Antibody variants against a dinitrogenase iron-molybdenum cofactor biosynthesis domain

The chemical problem at this site is its mixed surface. Aliphatic and aromatic side chains from strands and a helix lie beside charged residues and polar loops, so a binder has to cover nonpolar groups without leaving nearby polar ones stripped of water and unpaired. The target is a bacterial dinitrogenase iron-molybdenum cofactor biosynthesis domain-containing protein, and the binder is an antibody Fv.

Target: MKIAISAQGSSLQSPLDPRFGRAAGFVIMDGQTGAHEYRDNAQNLNLPQGAGIQAAMHVKDAGVEAVITGHVGPKAFAALSKGNITVYYTELPTVEAAYAAFTRGELIPAQDADKQGHW

Starting Fv: VH: QVQLQQSGPRLVRPSQTLSLTCAISGDSVSNGQFAWSWIRQSPSRGLEWLGRTYYKGSWKNDYAVSVKSRITVNPDTSRNQFTLQLNSVTPEDTALYYCARNNNFIPYGGFNYWGQGTLVTVSS VL: QSALTQPASVSGSPGQSITISCTGTSSINLGNYVVSWYQQHPDKAPKVLLYDANDRWSGVSSRFSGSKSGNTASLTISGLQAEDQADYHCSSVDSNGQVVFGGGTKLTVL

Computed backbone of the complex, before any changes:
């Protein structure tokens, strides 16, 4: 199972990007192997609209089943939910801190688009 | 505050079905964040993962190849529990049986809650 | 026969450091998969110590650390204490997605 973490860089030590749709990119963790890859999201940064829906399609096409981020807009949240992708909100500062908390079951699945850490 | 409480018989005759139950408190068996596993331990084989059940849009099961033809793990959402059924047992199925919870997205690590264990003896 | 090989026993004195190895067999290359470590005291269920080789579970002492290189993972216990006397198990997954455990290592604190 794969998990996407919105990130400001490609490493596990990179800062978490609190934005989902306009994140700099995504670190995609493979929970089975512990490996990660980075998917750049730069072409969505300048979209006037639809960045969230495009990011949702991006992570769905990558086979992602969970997203860890700070904020998800209503349309992106709906698209992720339709794709059976669970959202986990966090204020933790780095990709690896967020992933470790997720691994331990310390993150609570989001029920709506704008629960905590909305930006 | 999550607790797993096991129940079931401790003696089973060869060729019969071993059935165990794991009751969950402090969480829901239908919580898709987690998977619910059975693991057994014997002196000859050590710890051995048998299988799991979890909810991801629908109920899913994964079983160890060694027991796949004989095992069923079922959720019971009304009682908030899950069960092990192992058919056609032999004395080699004698072991200490545990239920355990892990993160559904990381299917082989982080078994962070375990039942108390049930020693099951298979003999005639 | 186990998919993961551990030494049967190790020993150490209080205050010392010890290392327990876990090596993949022909069916598993640990370099490709997450490795977890469990502590088991007599008559108790296993307790998770480390996940993903290097991540300590909540409440686990920093005396427990892990590493992985090639086909071998290692658990290191520094500042050995009497309560560390227990069985230790490594765990991973094989190429078919099957959860596997090592044979276990009995640690004796002398």
């Amino acid at each position: 199972m794969k998990i996407a973490i919105s990130a400001q860089g490609s490493s596990l030590q990179s800062p978490l990007d609190p934005r989902f749709g306009r994140a700099a990119g995504f670190v995609i963790m493979d929970g089975q192997t512990g490996a990660h890859e980075y998917r750049d999201n730069a072409q969505n940064l300048n979209l006037p609209q639809g960045a969230g829906i495009q990011a949702a399609m991006h992570v769905k096409d990558a086979g992602v089943e969970a997203v860890i981020t700070g904020h998800v807009g209503p349309k992106a949240f709906a698209a992720l939910s339709k794709g059976n992708i669970t959202v986990y909100y966090t204020e933790l500062p780095t990709v690896e801190a967020a992933y470790a908390a997720f691994t331990r079951g310390e993150l609570i699945p989001a029920q709506d688009a704008d629960k905590q850490g909305h930006w | 505050q999550v607790q797993l409480q096991q129940s079931g018989p401790r003696l089973v005759r060869p060729s019969q079905t071993l059935s165990l139950t794991c009751a969950i408190s402090g969480d829901s068996v239908s919580n898709g964040q987690f998977a619910w596993s059975w693991i057994r331990q014997s002196p000859s084989r050590g710890l051995e993962w048998l299988g799991r059940t979890y909810y991801k849009g629908s109920w899913k099961n994964d079983y160890a190849v060694s027991v796949k033809s004989r095992i069923t793990v079922n959720p019971d959402t009304s009682r908030n529990q899950f069960t092990l059924q192992l058919n056609s047992v032999t004395p080699e199925d004698t072991a200490l049986y545990y239920c355990a919870r892990n993160n559904n997205f990381i299917p082989y690590g982080g078994f962070n809650y375990w039942g108390q264990g049930t020693l099951v003896t298979v003999s005639s | 026969q186990s998919a993961l090989t551990q030494p049967a026993s190790v020993s150490g004195s209080p205050g010392q450091s010890i290392t327990i190895s876990c090596t993949g067999t022909s069916s598993i290359n640990l370099g490709n998969y997450v490795v977890s470590w469990y502590q088991q005291h007599p008559d108790k269920a296993p307790k998770v110590l480390l996940y993903d080789a290097n991540d300590r579970w909540s409440g686990v002492s920093s005396r427990f650390s892990g590493s992985k290189s090639g086909n071998t993972a290692s658990l290191t216990i520094s500042g050995l204490q009497a309560e560390d006397q227990a069985d230790y198990h490594c765990s991973s997954v094989d190429s078919n997605g099957q959860v596997v455990f090592g044979g276990g290592t009995k640690l004796t604190v002398l």

All structures and effects here come from computation, not from experiment. HC and LC mark the antibody's heavy and light chains, each numbered sequentially. Every variant is compared with the reference, the best design up to that point.

The first variant has arginine in place of LC Tyr51, a framework residue resting against target Thr103. With this mutation, the complex is predicted to form less readily. No reliable pose emerges, but a flexible, charged chain may be a poor substitute for a flat ring here.

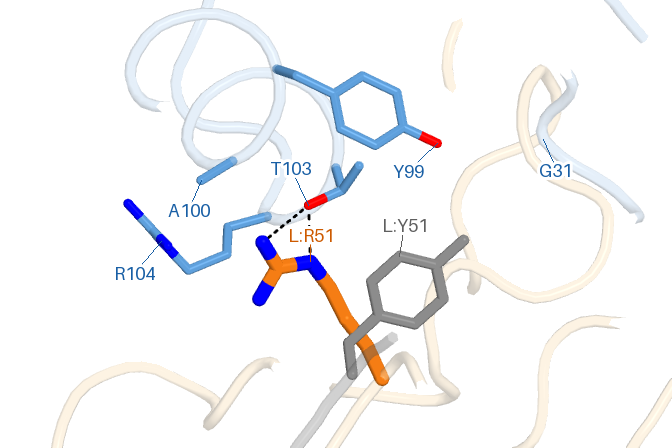
Arginine (orange) in place of LC Tyr51 (gray), with target residues including Thr103 and Arg104 in blue. Dashes in these pictures mark polar contacts in a single prediction; the text goes by what most predictions agree on, which may be fewer bonds.

Next is arginine in place of LC Ser58, which grazes target Arg104 and Glu106 from CDR-L2. This variant is expected to bind less strongly. Its placement is uncertain, though repulsion from Arg104 could outweigh any attraction to Glu106.

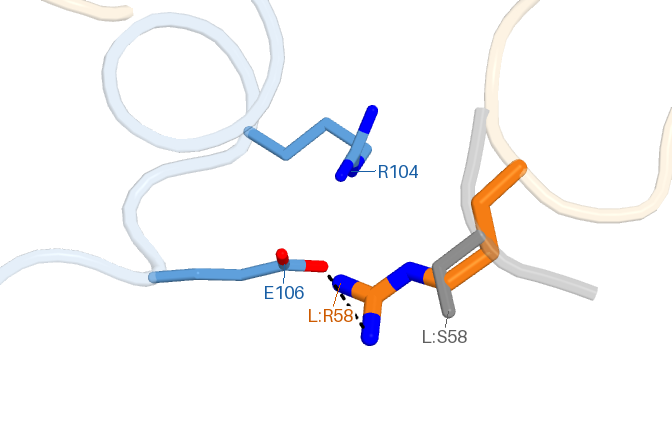
Arginine in place of LC Ser58, with target Arg104 and Glu106.

HC Phe105, in CDR-H3, nestles against target Met1, Ile3, Glu65, Ala66 and Phe102. If we introduce lysine in its place, the prediction is looser binding. The new contacts cannot be assigned with confidence. Presumably these mostly nonpolar surroundings accept a charge poorly, even with Glu65 nearby.

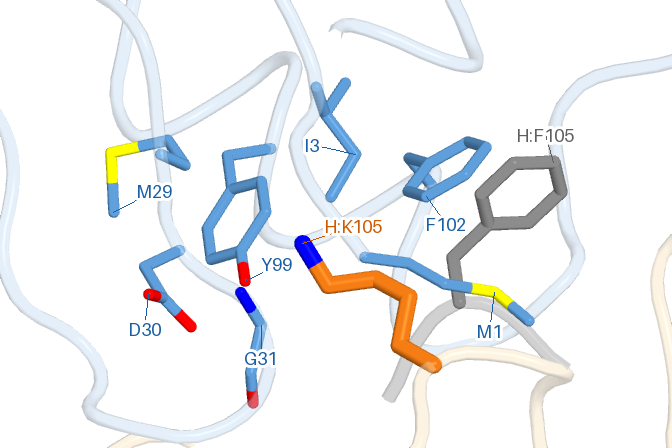
Lysine in place of HC Phe105, laid onto the reference pose, with target Met1, Ile3, Tyr99 and Phe102.

Tryptophan in place of HC Phe105 offers the same target residues a larger aromatic group. The modelled complex forms less readily, again without a dependable pose. Aromatic character alone seems insufficient, and the indole may be too bulky.

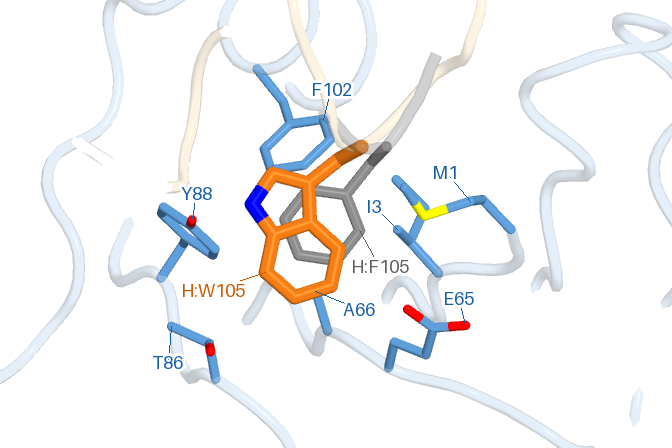
Tryptophan in place of HC Phe105, with target Met1, Ile3, Ala66, Tyr88 and Phe102.

In CDR-L3, leucine goes in place of LC Asp94, which only brushes target Gln32. This variant is predicted to bind far more strongly and becomes the reference. Leu94 hydrogen-bonds to Gln32 through its own backbone, and CDR-H3 contacts shift too. HC Ile106 gains contact with target Phe102, while HC Tyr108 trades hydrogen bonds to the target backbone at Gly31, Gln32 and Thr33 for contact with target Gly34 and a hydrogen bond to target Tyr99. Since the leucine side chain shows no packing against the target, the benefit is probably indirect, perhaps through how the loops settle without the carboxylate.

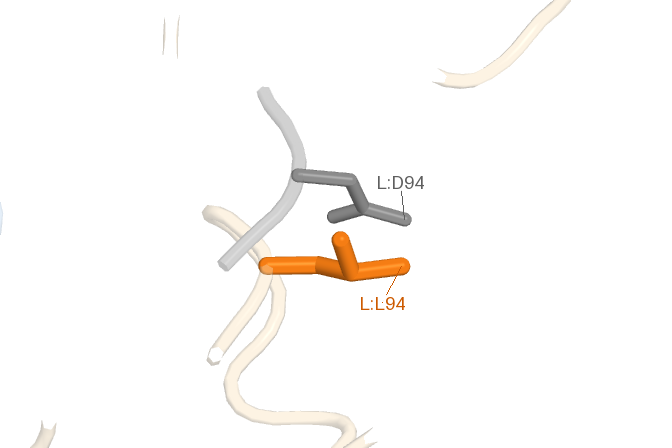
Leucine in place of LC Asp94, with no target residue close enough to draw.

On that background comes valine in place of HC Asn104, a CDR-H3 residue now scarcely reaching target Met1. What we see is tighter computed binding, so this mutation is also kept. Val104 lies against Met1, while HC Lys56 leaves Met1, contacts target Glu65 and hydrogen-bonds to the backbone of target Asn84. A small hydrophobic group likely suits methionine better than an amide does.

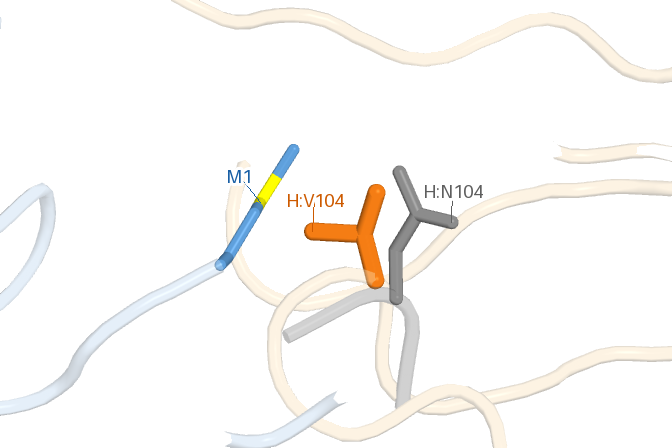
Valine in place of HC Asn104, with target Met1.

HC Phe105 now touches target Tyr88 as well as its earlier partners. With arginine in its place, the complex is expected to form far less readily. There is no trustworthy pose, but as with lysine, burying a charge is a plausible cost.

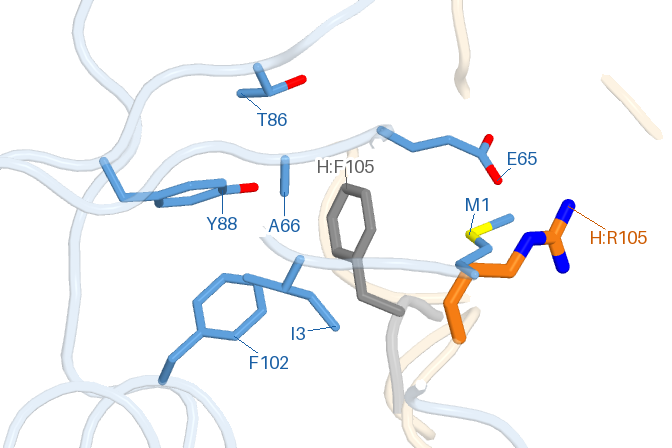
Arginine in place of HC Phe105, laid onto the reference pose, with target Ile3, Glu65, Tyr88 and Phe102.

Threonine in place of LC Val34 swaps a methyl for a hydroxyl where CDR-L1 leans on target Thr33. The variant is predicted to bind far less strongly. Thr34 still touches Thr33, but HC Gln33 loses target Tyr88, HC Ile106 loses target Gly31, and HC Lys56 gives up its bond to the target Asn84 backbone and returns to target Met1. The added polarity may shift how the whole Fv sits.

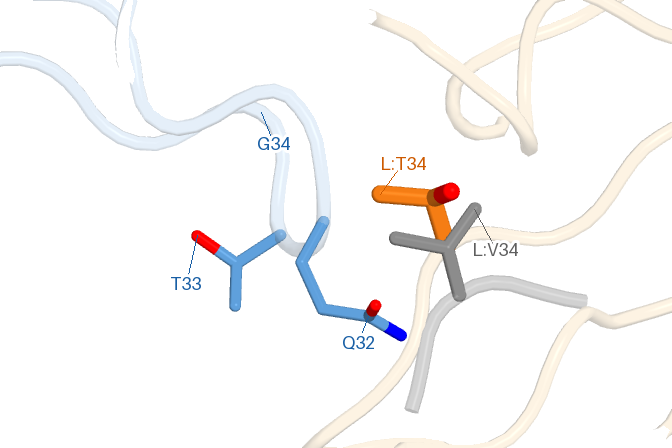
Threonine in place of LC Val34, with target Gln32, Thr33 and Gly34.

If we introduce valine in place of HC Phe105, against the patch around target Ile3, Tyr88 and Phe102, modelled binding is far looser. The geometry is unresolved, but valine is probably too short to span the patch, so being hydrophobic seems not to be enough.

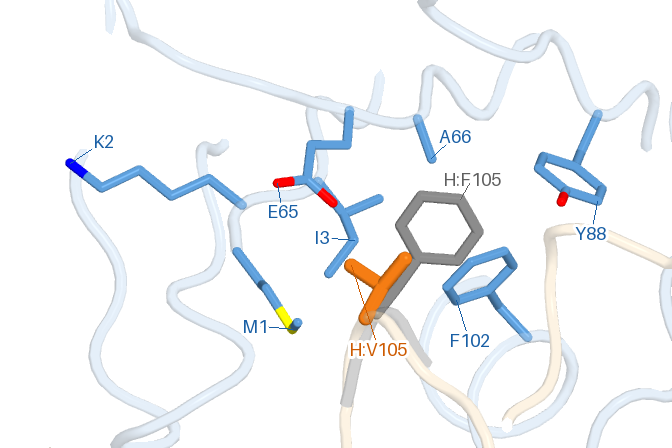
Valine in place of HC Phe105, with target Met1, Ile3, Ala66, Tyr88 and Phe102.

HC Asn112, in CDR-H3, makes only glancing contact with target Arg104. With glutamine in its place, the complex is predicted to form more readily, and this becomes the reference. Gln112 has no lasting contact with the target, so the contacts do not explain the gain.

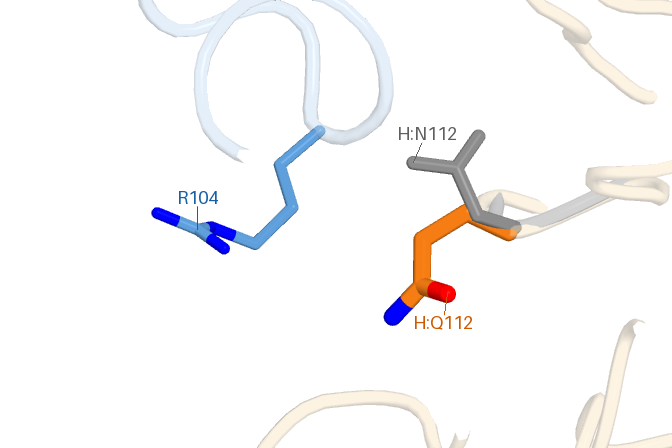
Glutamine in place of HC Asn112, with target Arg104.

Also in CDR-H3, arginine goes in place of HC Tyr108, which covers target Gly31, Gln32 and Gly34 and hydrogen-bonds to target Tyr99. This variant is expected to bind far less strongly. Arginine keeps the glycine contacts but loses Gln32 and the hydrogen bond, and HC Ile106 comes off Gly31. Tyrosine likely fits because its ring can lie along the loop while its hydroxyl offers a polar link.

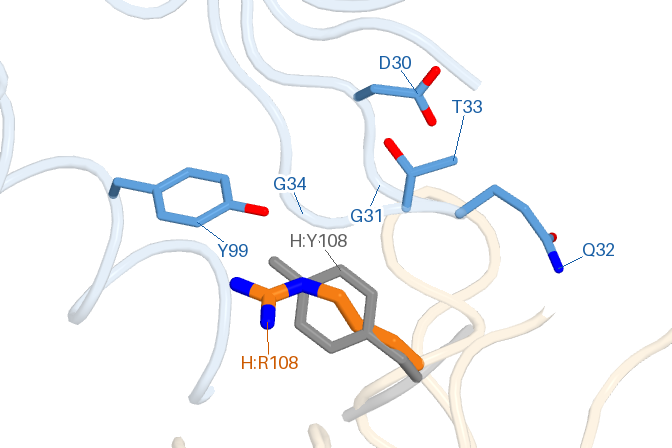
Arginine in place of HC Tyr108, with target Gly31, Gln32, Gly34 and Tyr99.

The backbone of HC Gly57, in CDR-H2, hydrogen-bonds to target Asn84. If we put lysine in its place, predicted binding holds about steady, and the reference keeps glycine. Lys57 rests against Asn84 while HC Phe105 loses target Tyr88, so gains and losses may cancel.

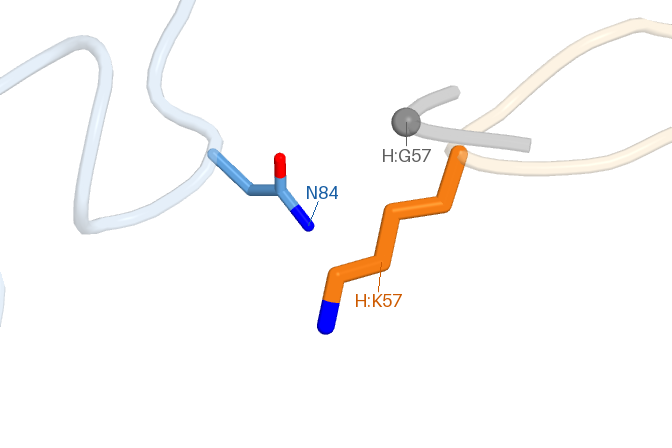
Lysine in place of HC Gly57, with target Asn84.

Its neighbour HC Lys56 lies against target Glu65 and hydrogen-bonds to the target backbone at Glu65 and Asn84, with its own backbone also bonding to Asn84. With serine in its place, the modelled complex forms far less readily. Serine holds no persistent target contact, probably because it lacks lysine's reach and charged amino group.

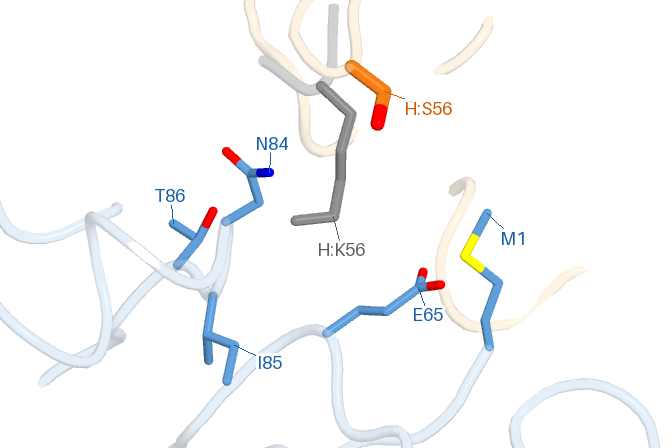
Serine in place of HC Lys56, with target Met1, Glu65 and Asn84.

Methionine in place of HC Ile106 changes a CDR-H3 residue seated against target Gly31, Tyr99, Phe102 and Thr103. The variant is predicted to bind far less strongly. It yields no convincing pose, but a longer, flexible chain may fill this spot less well than a compact, branched one.

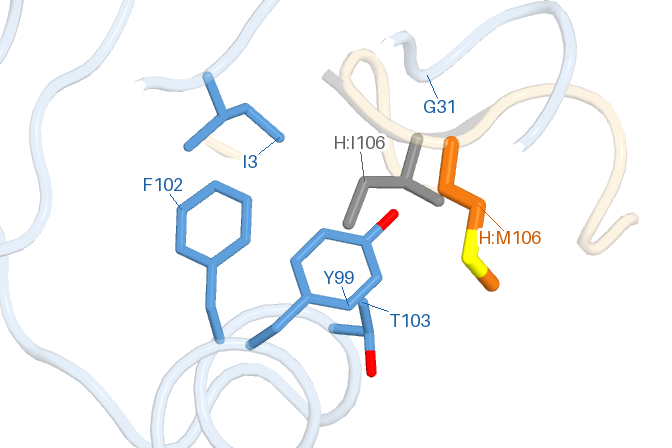
Methionine in place of HC Ile106, with target Gly31, Tyr99, Phe102 and Thr103.

The best design overall has leucine in place of LC Asp94, valine in place of HC Asn104 and glutamine in place of HC Asn112. Its predicted binding is far stronger than that of the start, and its interface is modelled with confidence.

Final Fv: VH: QVQLQQSGPRLVRPSQTLSLTCAISGDSVSNGQFAWSWIRQSPSRGLEWLGRTYYKGSWKNDYAVSVKSRITVNPDTSRNQFTLQLNSVTPEDTALYYCARNNVFIPYGGFQYWGQGTLVTVSS VL: QSALTQPASVSGSPGQSITISCTGTSSINLGNYVVSWYQQHPDKAPKVLLYDANDRWSGVSSRFSGSKSGNTASLTISGLQAEDQADYHCSSVLSNGQVVFGGGTKLTVL

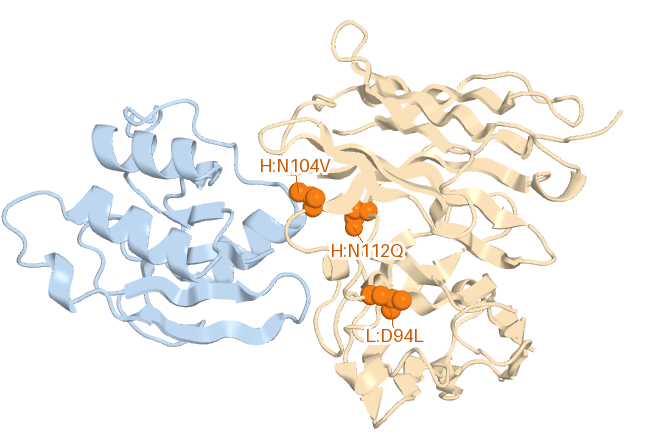
The final complex, with the target pale blue, the binder pale orange and the side chains that differ from the start as orange spheres.

For this target, the predictions favor an interface centred on CDR-H3: phenylalanine at HC 105 on the nonpolar patch, branched isoleucine at HC 106 against the helix, tyrosine at HC 108 between the target's Gly31 loop and Tyr99, and a small hydrophobic residue at HC 104 beside target Met1. Around that core they favor a long hydrogen-bond donor at HC 56, valine at LC 34 and tyrosine at LC 51. Leucine at LC 94 and glutamine at HC 112 are also preferred, apparently for indirect reasons.

They disfavor a positive charge or a larger or smaller side chain at HC 105, methionine at HC 106, serine at HC 56, a hydroxyl at LC 34, and arginine at HC 108, LC 51 or LC 58.